# Editing a minibinder against a polyketide cyclase/dehydrase

The target is a polyketide cyclase/dehydrase from Alphaproteobacteria, possibly one domain of the full protein. Its site combines a helical stretch, rich in hydrophobic and positively charged residues, with neighbouring loops and strands.

Target sequence: MVSIAVHQTVNAPIATVWDSWDDYGNINKFHPGLNASYLLGKKQKTGVGAVRQCDFTDGKTFLKERISEYLEHQRITIDIYDTNAPFRDGKAIFEFTPEGPSKTRVTMTMSFTPKMGILGKILTPLMKFQFKKGLRGLLKSNADYVEKYSGLRVAA

The starting binder, with three helices and 75 residues: MTVAEGIRRLLAMFDPAAEYADPEDEDEEELRREAIEALDRAIRIAERRKAEGKSGPEEDEALGKYKEVRARLSQ

In silico complex, binder last:
């Protein structure tokens, strides 16, 4: 089990930042690595038990993810329960902290167990770096998305 | 899952060439160095096995991927 954390300050109110992540089936609106995302099962839109699939740009790699903890405007925990990526027991914890009326800090902690066989232990630092960099990119893309459209929503 | 296949899927999830800077993320460069060191160890192992005639097609493909990723991380 390895763990990494990333964070991003977003120049938007906490409700606006929360709503972008709470739109669970539509993460592809800001996630740069996805071809598609969509709700699975009962099509519950959000909250504990909501399930989505994320399909990556290679047309082969996917994640199936369920919300397992949901504290409005504070925390979303997501369990990655099925994937063909080289890890198991994936869990993402999103934490939201207001830093002012129009400023929010997002922290994402990702934990996982590498699945690349015997060389998986040797290549764990590569996996950690790739996750660190990729998840930073995800949070930055979310911030850019929210800040662009938050200005439009405020004006309306 | 082979090592080469695992690396391909890892790269598909995240583009290693993407540049993101965060002055509050102090450990990113250390992780980059550790990743390069890990790749250098994997390359040494795979090249030794190839030179001894003990490698197969999957191992040779993985060696190519280690070198490709190592080169990208060094840019």
């Amino acid at each position: 089990m390895v763990s990494i954390a990333v964070h991003q300050t977003v120049n938007a109110p906490i409700a606006t930042v929360w709503d972008s992540w709470d739109d669970y089936g539509n993460i592809n609106k800001f996630h740069p690595g996805l071809n598609a995302s969509y709700l699975l099962g009962k099509k519950q839109k959000t909250g504990v038990g909501a399930v989505r699939q994320c399909d990556f740009t290679d047309g082969k790699t996917f994640l199936k993810e369920r919300i397992s903890e949901y504290l409005e405007h504070q925390r979303i925990t997501i369990d990655i329960y099925d994937t063909n990526a080289p890890f198991r027991d994936g869990k993402a914890i999103f934490e939201f902290t207001p830093e002012g009326p129009s400023k929010t800090r997002v922290t994402m902690t990702m934990s996982f167990t590498p699945k690349m066989g015997i060389l998986g232990k040797i290549l764990t630092p590569l996996m950690k770096f790739q996750f660190k960099k990729g998840l930073r990119g995800l949070l930055k893309s979310n911030a850019d998305y929210v800040e662009k459209y938050s200005g439009l929503r405020v004006a309306a | 899952m082979t090592v080469a296949e695992g690396i391909r899927r890892l790269l598909a999830m995240f583009d290693p060439a993407a540049e993101y800077a965060d002055p509050e993320d102090e450990d990113e460069e250390e992780l980059r160095r550790e990743a390069i060191e890990a790749l250098d160890r994997a390359i040494r192992i795979a090249e030794r096995r190839k030179a001894e005639g003990k490698s197969g097609p999957e191992e040779d493909e993985a060696l190519g991927k280690y070198k490709e990723v190592r080169a990208r991380l060094s840019q």

All structures and effects described here are computed, and none is measured. Each variant is made from the best design so far and compared with it.

## D22E

Binder Asp22, in the loop after helix 1, forms a salt bridge with target Arg136. What happens when this acid is lengthened?

Result: Computed binding goes up, and D22E is carried forward. Glu22 has no steady target contact, and binder Ala18 loses a backbone hydrogen bond to target Lys133, so the contacts do not explain the gain.

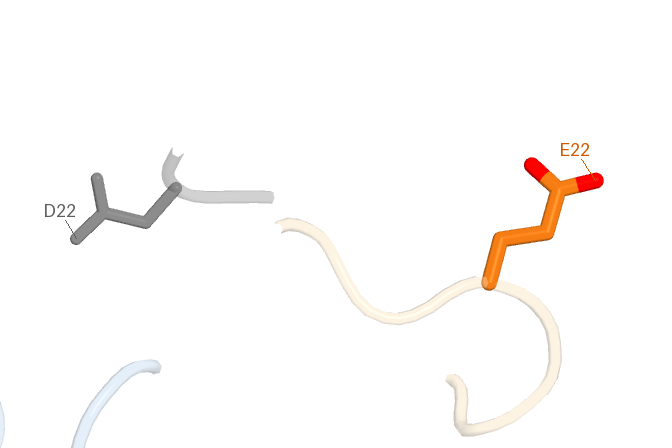
D22E, with the old binder overlaid on the new pose, shows the old side chain in gray and the new in orange, with no target residue (blue in other close-ups) near enough to draw. Only one of the repeated predictions is pictured each time, with dashes for its possible hydrogen bonds; the text follows the consensus of the predictions, so the two can differ.

## P23D

Binder Pro23, in the same loop, has no steady target contact. What does aspartate do here?

Result: Predicted binding holds level, and the edit is set aside. Asp23 makes a backbone hydrogen bond to target Arg136, apparently too little to matter alone.

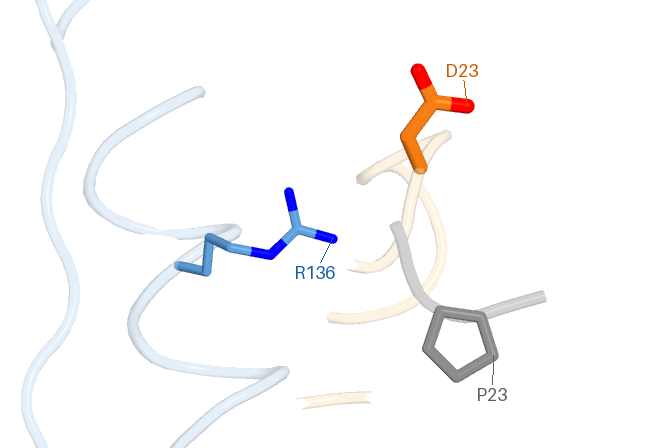
P23D beside target Arg136, with the old binder overlaid on the new pose.

## A12Y + E24D

Binder Ala12 in helix 1 rests against target Asp58, while loop residue Glu24 grazes target Arg136. How do an aromatic ring and a shorter acid fare?

Result: The pair is predicted to weaken binding and is dropped. Tyr12 reaches target Thr57 as well as Asp58, and Asp24 still grazes Arg136. The ring may be awkward beside this polar loop, but neither edit is tested alone.

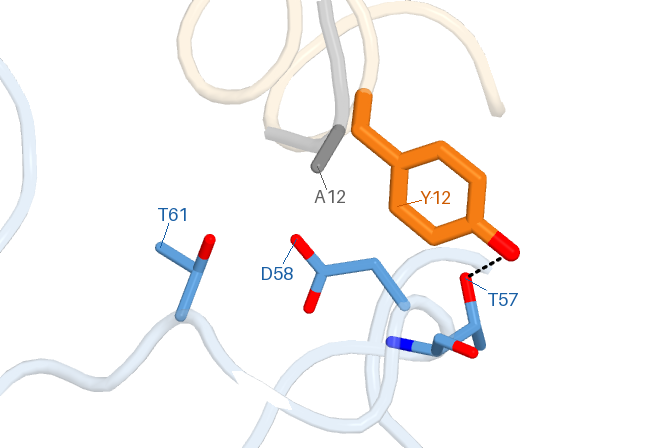
A12Y with target Thr57, Asp58 and Thr61.

## E34A

Binder Glu34 in helix 2 only brushes target Pro125. Does trimming it to alanine matter?

Result: Computed binding is about the same, so Glu34 stays. Alanine brushes the same proline, suggesting that the acid contributes little.

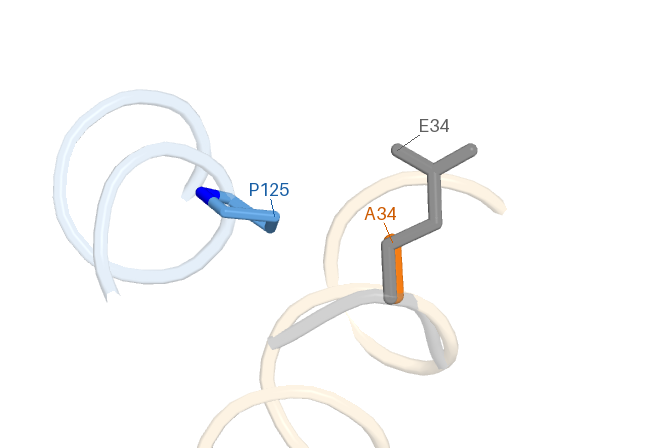
E34A near target Pro125.

## G6V + F14W

In binder helix 1, Gly6 lightly touches target Pro86 and Met116, while Phe14 lies against target Gln130, Phe131, Gly134 and Leu135. What does enlarging both do?

Result: Computed binding goes down, and neither edit is kept. Val6 packs against target Pro86 and Trp14 keeps the phenylalanine's partners, but binder Leu10 shifts from target Gln130 toward Pro86. Either bulkier residue could be unseating the helix.

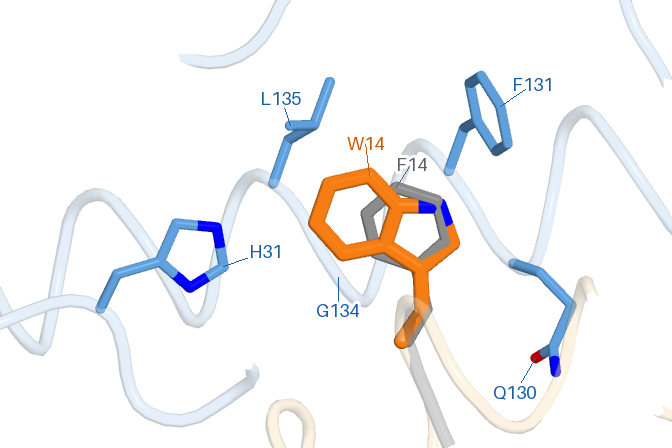
F14W among target His31, Gln130, Phe131, Gly134 and Leu135.

## V3I

Binder Val3, early in helix 1, contacts target Leu119. What does a slightly larger hydrophobic side chain bring?

Result: The prediction hardly moves, and Val3 remains. Ile3 meets the same leucine, so the two branched side chains seem interchangeable.

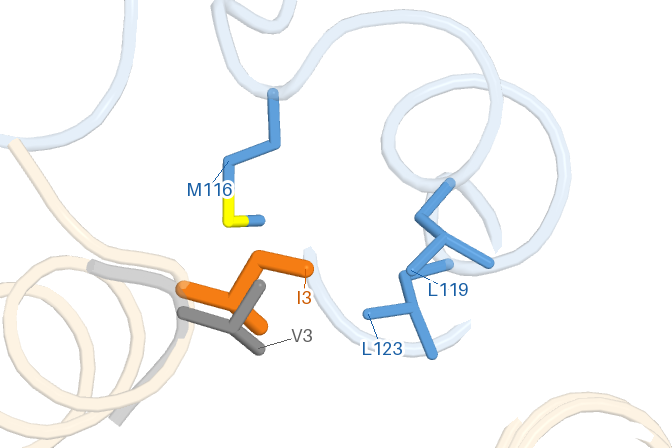
V3I with target Met116, Leu119 and Leu123.

## D15N

Binder Asp15 in helix 1 makes no lasting target contact. Does replacing its charge with an amide matter?

Result: This edit is predicted to strengthen binding and is carried forward. Asn15 only grazes target Gln130, but binder Leu11 now packs against that glutamine, and binder Ala17 and Tyr20 meet target Pro32. The benefit may be indirect, through a better seated helix.

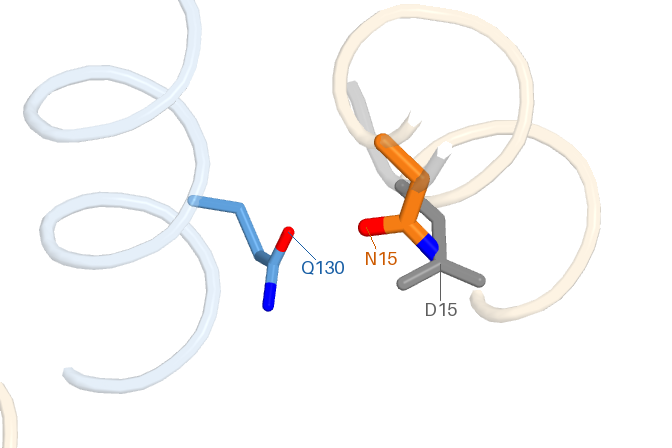
D15N beside target Gln130.

## L10T

Binder Leu10 in helix 1 nestles against target Met127, Gln130 and Phe131. What follows from a smaller, more polar threonine?

Result: Predicted binding is essentially unchanged, and Leu10 stays. Of those partners Thr10 retains only Gln130, while binder Pro16 gains contact with target Pro32. The leucine's hydrophobic contacts appear dispensable here.

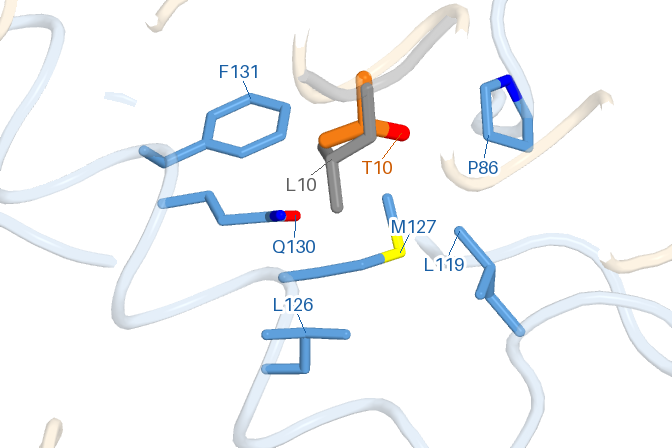
L10T with target Pro86, Leu119, Leu126, Met127, Gln130 and Phe131.

## M1D

Met1, at the binder's tip, leans on target Pro86. How does an acid fare there?

Result: There is no clear predicted change, so Met1 is retained. Asp1 leaves the proline and brushes target Asn84, suggesting that this terminal contact carries little weight.

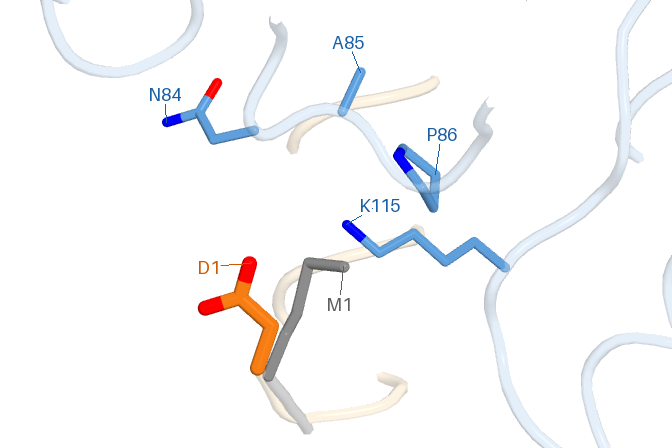
M1D near target Asn84, Ala85, Pro86 and Lys115.

## P16A + P23D

Binder Pro16 in helix 1 contacts target Gly33, and loop residue Pro23 now grazes target Arg136. What happens when both prolines are replaced?

Result: The variant is predicted to bind more tightly, and both edits are carried forward. Ala16 meets target Pro32, Asp23 makes a backbone hydrogen bond to Arg136, and binder Tyr20 gains target Lys140.

Alanine suits a helix better than proline does, and P23D alone made no difference earlier, which points toward P16A. That test preceded D15N, however, and the edits may work together.

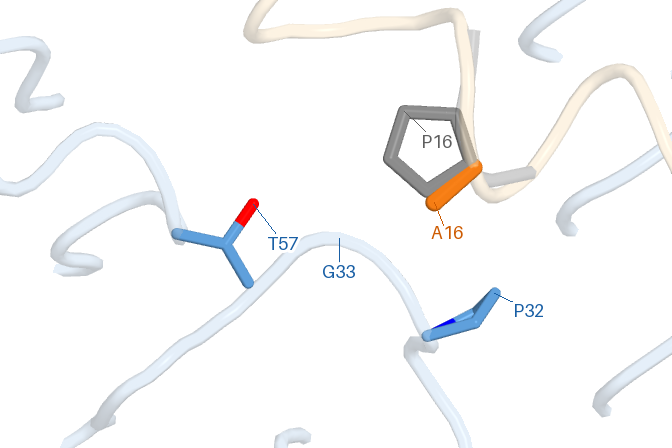
P16A with target Pro32, Gly33 and Thr57.

## D27S

Binder Asp27 in helix 2 now only brushes target Lys132. What does serine do in its place?

Result: Computed binding stays level, and the edit is not adopted. Ser27 hydrogen-bonds to the lysine, but binder Asp23 loses its bond to target Arg136 and binder Met13 leaves target Leu63. These changes may offset one another.

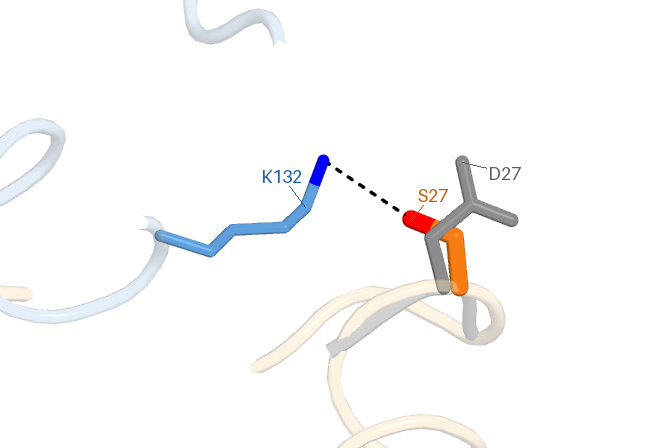
D27S beside target Lys132.

## L10H + M13P

In binder helix 1, Leu10 contacts target Met127, Gln130 and Phe131, while Met13 reaches target Phe56, Thr61, Leu63 and Phe87. How do histidine and proline compare?

Result: The predicted loss is large, and both edits are discarded. His10 lies against target Pro86, Met116 and Met127, while Pro13 keeps only Phe56. Proline probably strips away hydrophobic packing and distorts the helix. Position 10 tolerates threonine, but histidine could still share the blame.

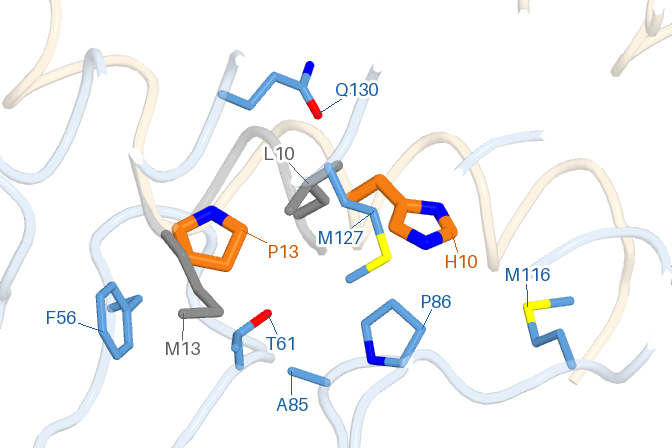
L10H + M13P with target Phe56, Thr61, Ala85, Pro86, Met116, Met127 and Gln130.

## A35L + L73A

Binder Ala35 in helix 2 sits against target Leu126 and Phe129, and Leu73 in helix 3 also touches Phe129. What comes of swapping their side chains?

Result: The variant is predicted to bind more weakly and is dropped. Leu35 adds target Pro125, but Ala73 loses steady contact and binder Leu39 leaves target Leu126. Crowding at 35, a gap at 73, or both could be responsible.

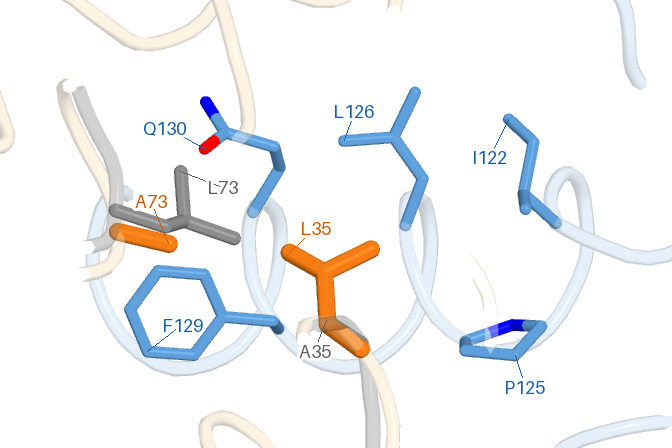
A35L + L73A with target Ile122, Pro125, Leu126, Phe129 and Gln130.

## E28R

Binder Glu28 in helix 2 lies along target Phe129, Lys132 and Lys133 and forms a salt bridge with target Arg136. What does reversing its charge do?

Result: Computed binding goes down sharply, so Glu28 stays. Arg28 keeps the packing but loses the salt bridge, and binder Asp23 also loses its bond to Arg136. A positive charge among these basic target residues is probably repelled.

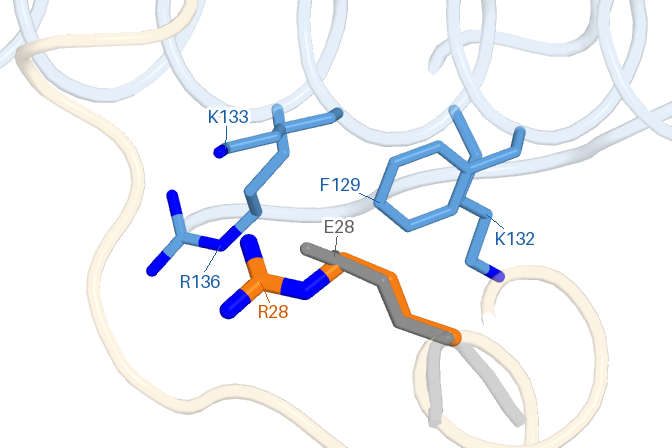
E28R among target Phe129, Lys132, Lys133 and Arg136.

## F14L

Binder Phe14 in helix 1 contacts target Gln130, Phe131, Gly134 and Leu135. How does leucine compare with the ring?

Result: Predicted binding is much the same, and Phe14 remains. Leu14 keeps all those partners except Leu135, while binder Met13 gains contact with target Phe131. A medium-sized hydrophobic residue seems sufficient.

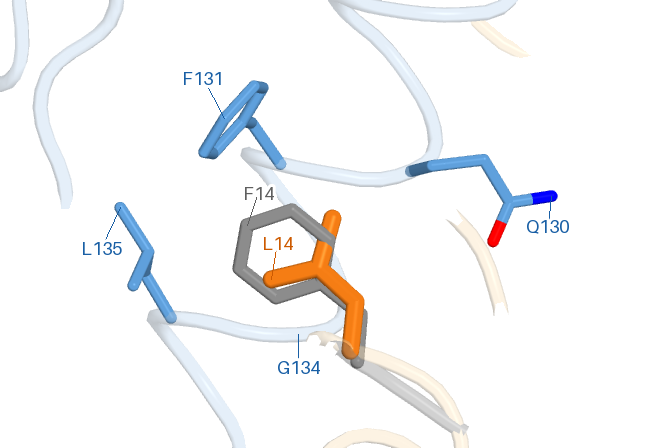
F14L with target Gln130, Phe131, Gly134 and Leu135.

## L39P

Binder Leu39 in helix 2 rests against target Leu126. What is the effect of proline here?

Result: The edit is predicted to weaken binding greatly and is discarded. Pro39 has no steady target contact. Besides removing a hydrophobic pairing, it probably disrupts helix 2, since proline cannot donate a backbone hydrogen bond.

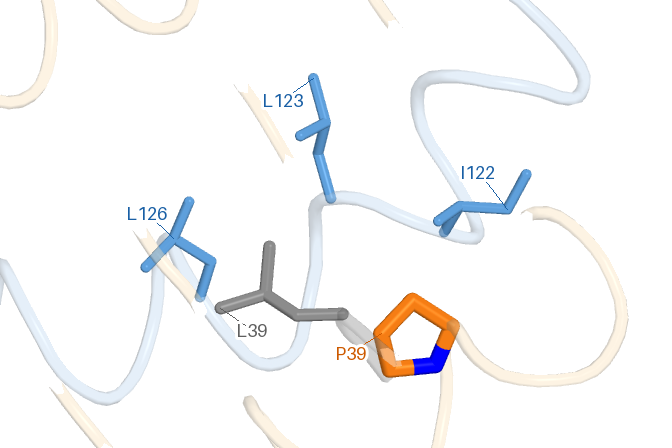
L39P near target Ile122, Leu123 and Leu126.

## A17I + L31F

Binder Ala17 in helix 1 touches target Pro32 and Leu138, while Leu31 in helix 2 meets target Lys128, Phe129 and Lys132. How do larger hydrophobic residues fare?

Result: There is a predicted loss, and neither edit is kept. Ile17 adds target His31 and Gly134, and Phe31 adds target Ile4, but binder Leu11, Phe14 and Ala16 each lose a contact. Bulk at either position may displace helix 1.

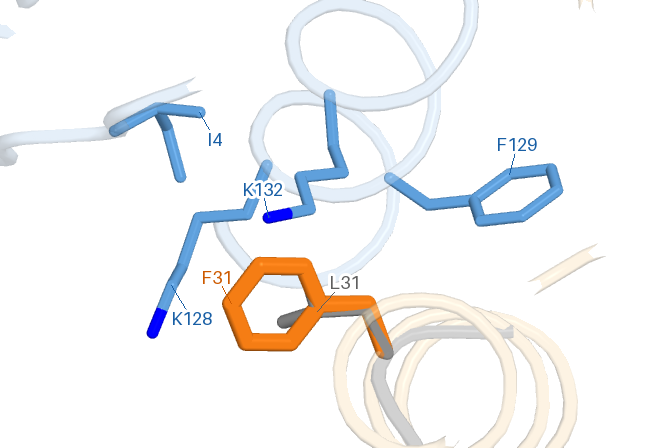
L31F with target Ile4, Lys128, Phe129 and Lys132.

## R9E + N15F

In binder helix 1, Arg9 packs against target Asn84 and hydrogen-bonds to its backbone, close to the like charge of target Lys60. Binder Asn15 grazes target Gln130. What do glutamate and phenylalanine do?

Result: Computed binding goes down steeply, and the pair is dropped. Glu9 still touches Asn84 but lacks the hydrogen bond, and Phe15 finds no steady partner. The lost bond or an unpartnered ring may outweigh any relief from repulsion, though the edits cannot be separated.

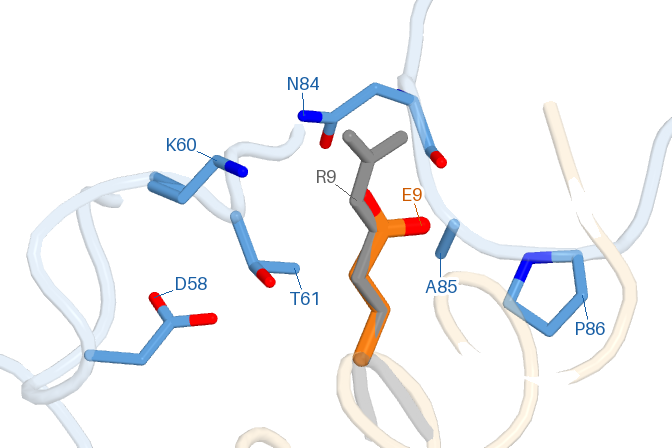
R9E with target Asp58, Lys60, Thr61, Asn84, Ala85 and Pro86.

## E34R

Binder Glu34 in helix 2 makes only glancing contact with target Pro125. What does the opposite charge do here?

Result: The prediction shows no real change, and Glu34 stays. Arg34 likewise brushes the proline. Together with E34A, this suggests a peripheral position indifferent to charge.

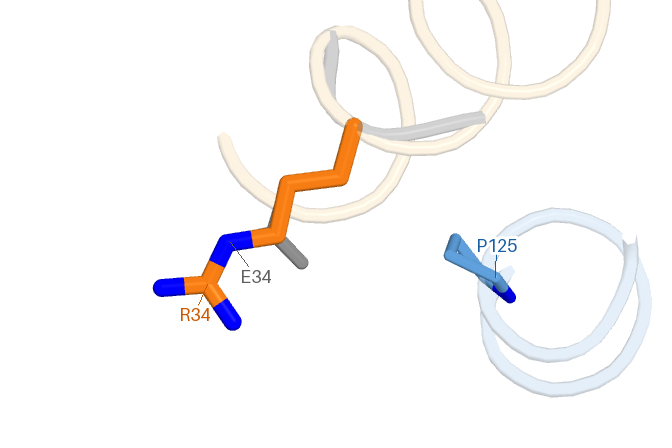
E34R near target Pro125.

## The final design

The best design overall carries D15N + P16A + D22E + P23D and is predicted to bind far more tightly than the start, with a confidently modelled interface.

Final sequence: MTVAEGIRRLLAMFNAAAEYAEDEDEDEEELRREAIEALDRAIRIAERRKAEGKSGPEEDEALGKYKEVRARLSQ

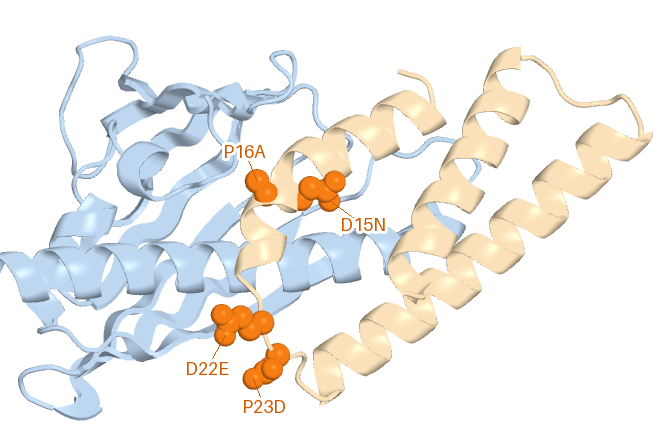
The final complex, with the target in pale blue, the binder in pale orange and side chains that differ from the start as orange spheres.

## What this target wants from a binder

The predictions favor hydrophobic packing from intact helices. In binder helix 1, Met13 reaches target Phe56, Leu63 and Phe87, and phenylalanine or leucine at 14 lies against target Phe131. Binder Leu31, Ala35, Leu39 and Leu73 cover the target surface around Leu126 and Phe129.

They also favor negative charge facing target Lys132, Lys133 and Arg136, with binder Glu28 the clearest case. Binder Arg9, bonded to the target's Asn84 backbone, looks worth keeping, although it is never edited alone. The predicted gains come from late helix 1 and the following loop: neutral Asn15, Glu22, and Ala16 together with Asp23. Binder positions 1, 3, 10, 27 and 34 tolerate the single edits tried.

The predictions argue against positive charge at binder position 28 and proline at 39, and probably at 13. Added bulk at 6, 12, 14, 15, 17, 31 or 35 also calls for caution. Those edits appear only in pairs, but every such pair gives a predicted loss, even when the larger side chain touches more of the target.